# Reshaping a minibinder for 5-formyltetrahydrofolate cyclo-ligase

The surface this binder covers is a largely helical patch, edged by loops, on 5-formyltetrahydrofolate cyclo-ligase from Corynebacterium renale. The 70-residue binder lies across it with two helices joined by a loop. None of these binders has been made or tested; structures and outcomes alike are computed.

Target sequence: MDKSTLRSELRQLRATPRPLADATLSSHCANFIAELGMERPRVAAYVPLDGEPGGQALLPALRATGAELYLPVALPGDTLKWALDTGYLKPGYQGISEPDSQRLPSSLLETCDLVLVPSLGVGAQGHRLGQGGGFYDRTWAAIPTPPRAVAVVYSNEYPVDFNAEPHDMQVSGVITDEGVTLLEP

Starting binder: MKREEREREFEKFLKEFIKFFYNFFKNFRRMPNNPNFTPKQLIDYLEYLDAVLKQFLEVLEKQEEKEKKE

Substitutions always refer to the binder. Each design is built on and compared with the current lead, initially the starting binder.

## N23D + Q55L

Asn23, in the binder's first helix, grazes target Asn31. Gln55, in the second, rests on target Pro19 and Ala23, hydrogen-bonding to the latter's backbone. Is this pair favorable for binding?

Prediction: yes, strongly, and it becomes the current lead. Asp23 hydrogen-bonds to target Asn31, while Leu55 packs against target Pro19, Asp22, Ala23 and Gln56. A charged acceptor suits the amide and leucine suits the small nonpolar residues, so either may contribute.

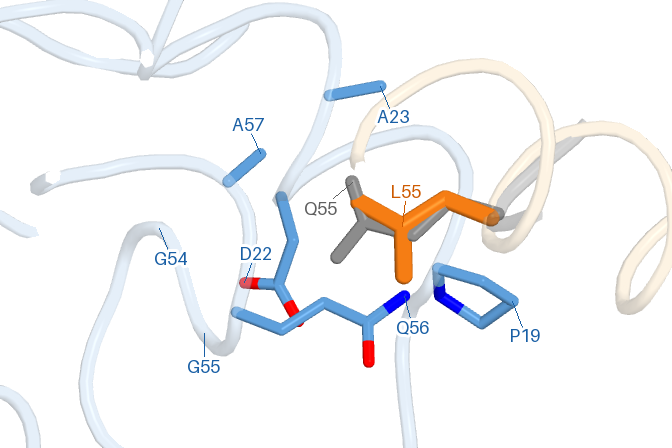
Q55L near target Pro19, Asp22, Ala23 and Gln56, with the old side chain gray, the new one orange and target residues blue. Throughout, dashed lines are the polar contacts of just the one model drawn; the description keeps to bonds found in a majority of the models.

## K54P + L55A

Binder Lys54 only brushes target Gln56, while Leu55 covers the patch around target Ala23. Help, hindrance or neither?

Prediction: neither, really, so the lead stays. Pro54 has no lasting contact and Ala55 keeps only target Pro19. A new salt bridge between binder Lys12 and target Glu178 may offset the lost packing.

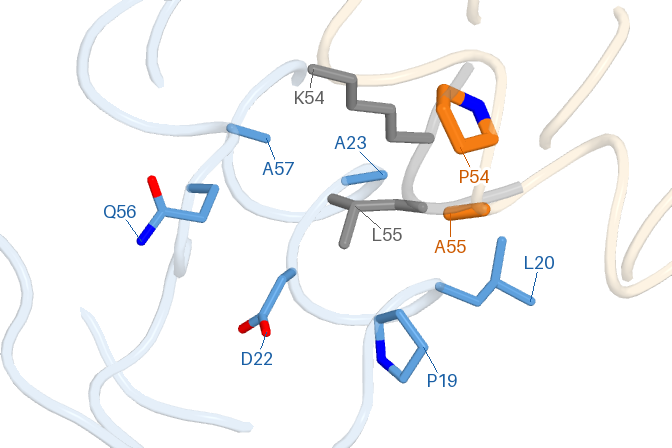
K54P + L55A beside target Pro19, Asp22, Ala23 and Gln56.

## M31R + V59E

Binder Met31 has no steady partner, and Val59 sits on target Pro19 and Leu20. Would the binder hold better or worse?

Prediction: better, and both substitutions carry forward. Arg31 hydrogen-bonds to the backbone of target Ala64 and Thr65, while Glu59 preserves valine's packing. Arginine plausibly suits the exposed carbonyls at this helix end, though its share of the gain is unknown.

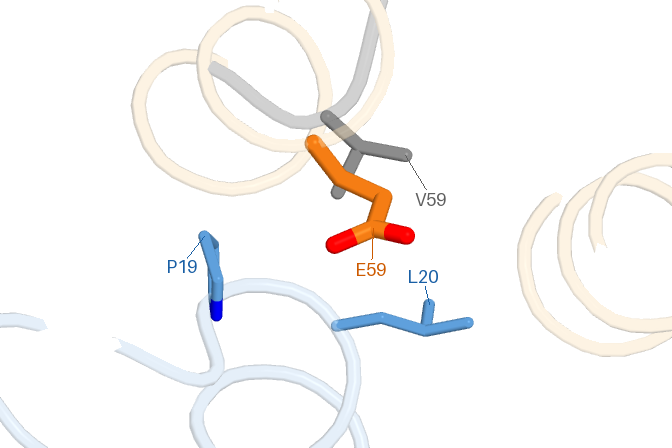
V59E against target Pro19 and Leu20.

## E16Y + A51Y

Binder Glu16 leans on target Leu20, and Ala51 fits against target Ala57 and Pro60. Gain or loss?

Prediction: seemingly a large loss, and the pair is dropped. Tyr16 reaches target Thr24 and hydrogen-bonds to Asp177, but Tyr51 leaves alanine's partners and the binder shifts. The ring may be too bulky where the helices meet closely.

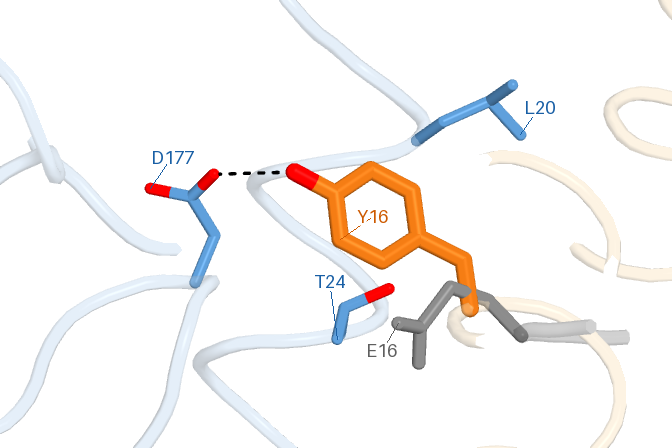
E16Y with target Leu20, Thr24 and Asp177.

## P32A + E58K

Binder Pro32 makes no regular target contact, and Glu58 touches target Pro19. What does this pair do to the complex's strength?

Prediction: it strengthens it, giving a new lead. The contacts at both positions are unchanged, but hydrogen bonds form from binder Asn27 to target Asn31 and from binder Tyr45 to the backbone of target Ala64. Removing proline may let the first helix settle, although the charge reversal could also matter.

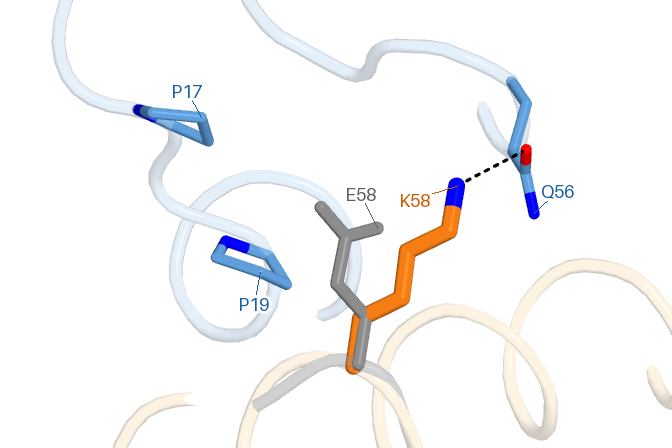
E58K near target Pro17, Pro19 and Gln56.

## L55I + E59D

Binder Leu55 spans target Pro19, Asp22, Ala23 and Gln56. Glu59 now both packs on target Leu20 and hydrogen-bonds to its backbone. Is the change favorable?

Prediction: no, strongly unfavorable; the lead stands. Ile55 trades target Asp22 and Gln56 for Leu20, Asp59 loses the backbone bond, and binder Asp23 releases target Asn31. Since alanine was tolerated at 55, isoleucine's branching or aspartate's short reach seems likelier than lost packing alone.

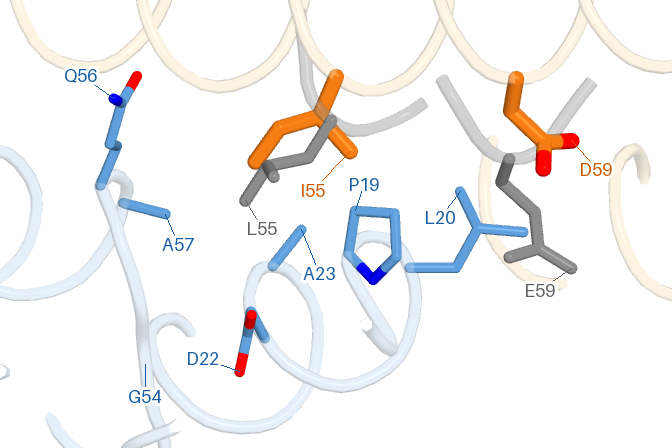
L55I + E59D among target Pro19, Leu20, Asp22, Ala23 and Gln56.

## E16S + D44E

Binder Glu16 contacts target Leu20, and Asp44 lies against target Arg63. Do these substitutions help or hinder?

Prediction: neither, and the lead is unchanged. Both new residues keep the same partners, suggesting that exact side-chain length matters little here.

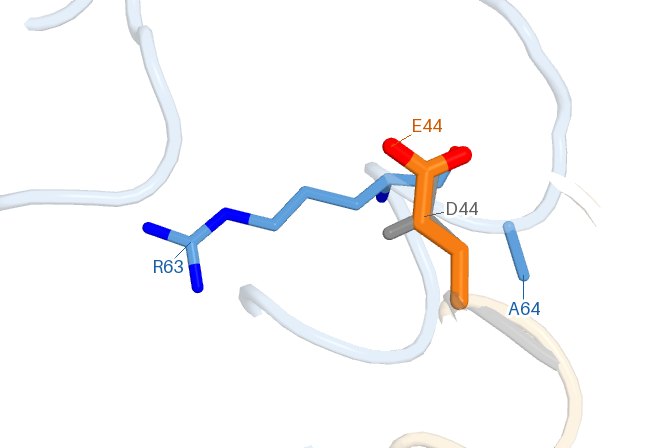
D44E beside target Arg63 and Ala64.

## K12I + F56V

Binder Lys12 skims target Leu20 and Asp177, while Phe56 packs on target Leu20 and Ala23. Better or worse?

Prediction: much worse, apparently, so neither is kept. Both new residues lack steady target contacts, and binder Asp23 again loses target Asn31. Valine is nonpolar but probably too short to replace the ring.

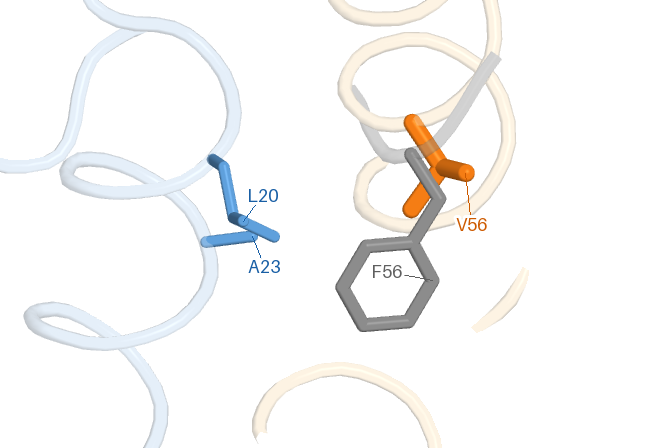
F56V facing target Leu20 and Ala23.

## Y45Q + Y48W

Binder Tyr45 packs on target Ala64 and bonds to its backbone; Tyr48 covers target Pro60, Ala61 and Ala64. Is this variant a gain or a loss?

Prediction: seemingly a heavy loss, and it is set aside. No reliable binding arrangement emerges, so new contacts cannot be read. The tyrosines may fit this shallow surface in a way that glutamine and tryptophan together cannot.

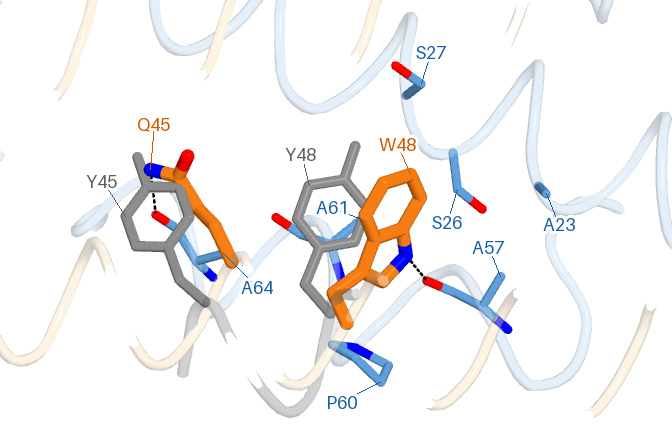
Y45Q + Y48W with target residues including Pro60, Ala61 and Ala64.

## F20M + E59A

Binder Phe20 lightly touches target Ser27, and Glu59 holds the backbone of target Leu20. What happens to the complex?

Prediction: it weakens greatly, and the lead remains. Met20 adds packing on target Ala23, Thr24 and Ser27, but binder Phe56 loses target Ala23, and Ala59 cannot make glutamate's hydrogen bond. Either a disturbed neighbor or the shortened side chain could be responsible.

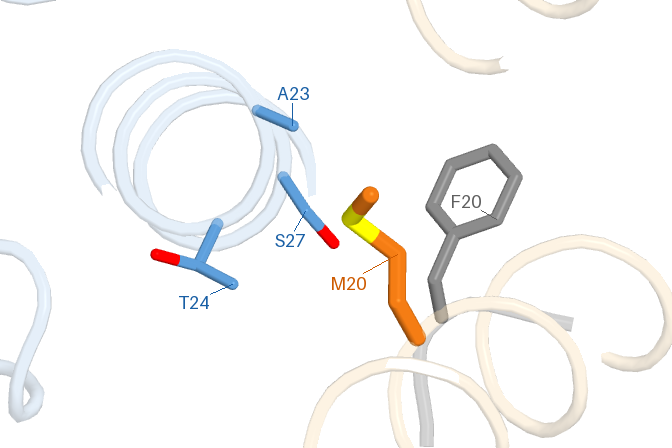
F20M near target Ala23, Thr24 and Ser27.

## D23E + N34R

Binder Asp23 hydrogen-bonds to target Asn31, and Asn34, in the binder's loop, to target Glu39. Is this a favorable change?

Prediction: neutral, so it is not adopted. Glu23 barely meets target Asn31, while Arg34 forms a salt bridge with target Glu39. The two effects may cancel.

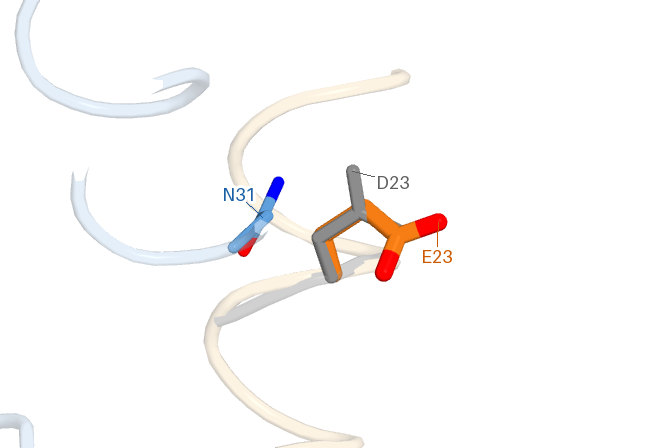
D23E next to target Asn31.

## N34S + E59Y

Binder Asn34 bonds to target Glu39, and Glu59 to the backbone of target Leu20. Would these be a help or a hindrance?

Prediction: neither, leaving the lead in place. Ser34 scarcely reaches target Glu39, and Tyr59 packs on target Pro19 and Leu20. Both hydrogen bonds seem dispensable here, perhaps because the ring supplies packing instead.

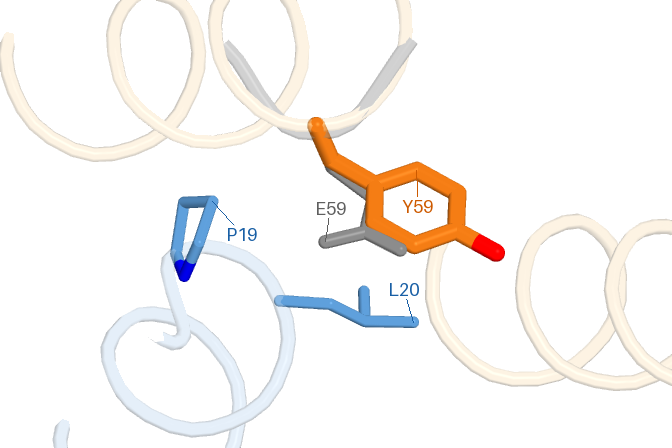
E59Y over target Pro19 and Leu20.

## Y45F + Y48D

Binder Tyr45 bonds to the backbone of target Ala64, while Tyr48 lies across target Pro60, Ala61 and Ala64. Is binding better or worse?

Prediction: worse, apparently, and the tyrosines stay. Phe45, lacking the hydroxyl, loses steady contact. Asp48 keeps target Pro60 and forms a salt bridge with Arg63, but the binder shifts. The charge pair probably cannot replace what the tyrosines provide.

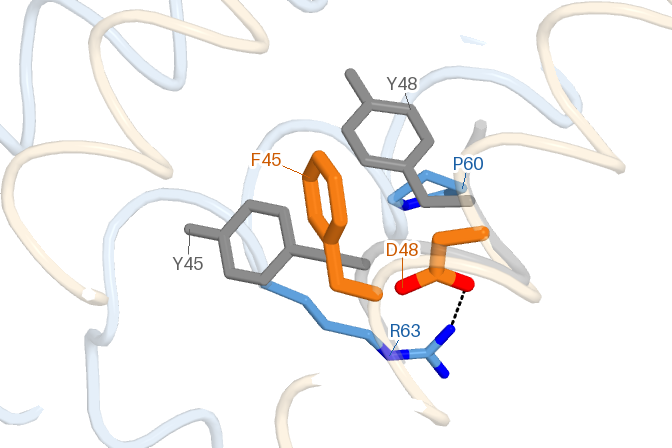
Y45F + Y48D near target Pro60 and Arg63, with the old binder laid onto the new pose.

## D44E + F56S

Binder Asp44 meets target Arg63, and Phe56 rests on target Leu20 and Ala23. Gain, loss or a wash?

Prediction: seemingly a large loss, so the lead holds. Glu44 retains its partner, but Ser56 has no lasting contact. D44E was tolerated alongside E16S, which points to the missing phenyl ring.

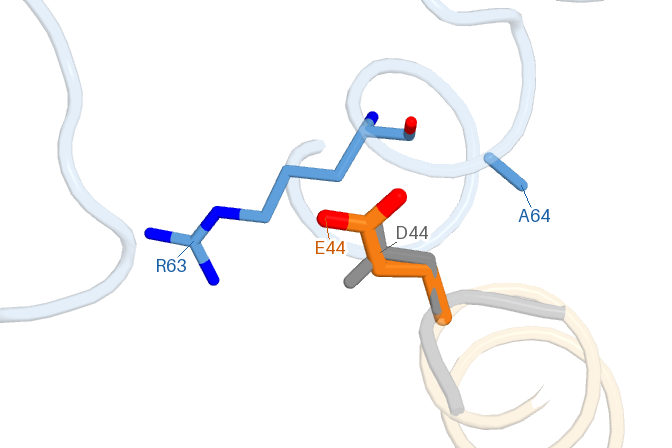
D44E with target Arg63 and Ala64.

## N27K + F56Q

Binder Asn27 hydrogen-bonds to target Asn31, and Phe56 covers target Leu20 and Ala23. What does replacing both do to the complex?

Prediction: it weakens it sharply, and the pair is discarded. The binder finds no dependable placement. This fits the earlier losses involving Phe56, although Lys27 may contribute.

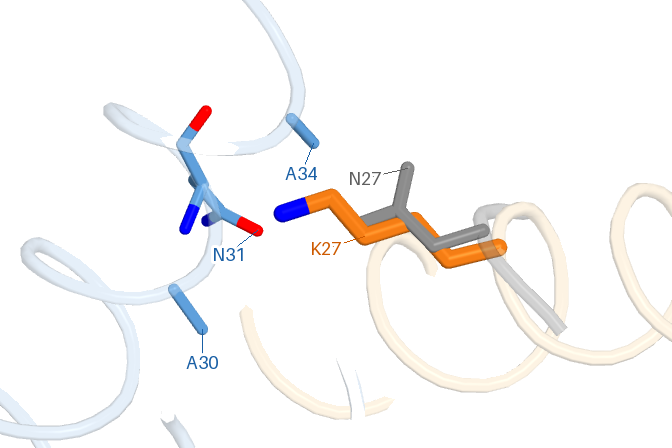
N27K near target Ala30, Asn31 and Ala34, with the variant laid onto the earlier design's pose.

## What this target wants

The best design carries N23D + M31R + P32A + Q55L + E58K + V59E. It is predicted to bind far better than the start, with a confidently modelled interface.

Final binder: MKREEREREFEKFLKEFIKFFYDFFKNFRRRANNPNFTPKQLIDYLEYLDAVLKLFLKELEKQEEKEKKE

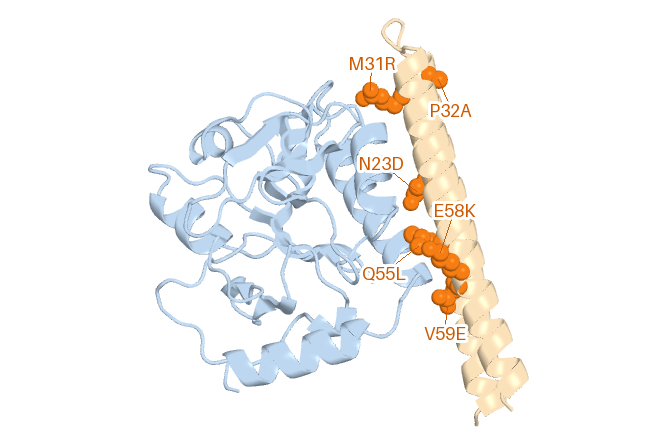
The final complex, with the target pale blue, the binder pale orange and side chains that differ from the start as orange spheres.

The predictions favor nonpolar cover from the binder's second helix: Phe56 on target Leu20 and Ala23, Tyr45 and Tyr48 over the target's Pro60 to Ala64 stretch, and a small Ala51 where the helices approach. Leucine suits binder position 55, though alanine is tolerated, and longer side chains such as glutamate or tyrosine suit 59.

On the first helix, they favor hydrogen-bonding partners: Asp23 and Asn27 for target Asn31, and Arg31 for the backbone of target Thr65. Binder positions 34 and 44 appear more forgiving.

Because substitutions came in pairs, individual effects remain inferences. Still, the predictions argue against smaller or polar residues at binder position 56, replacing both tyrosines, bulk at 51 and short side chains at 59.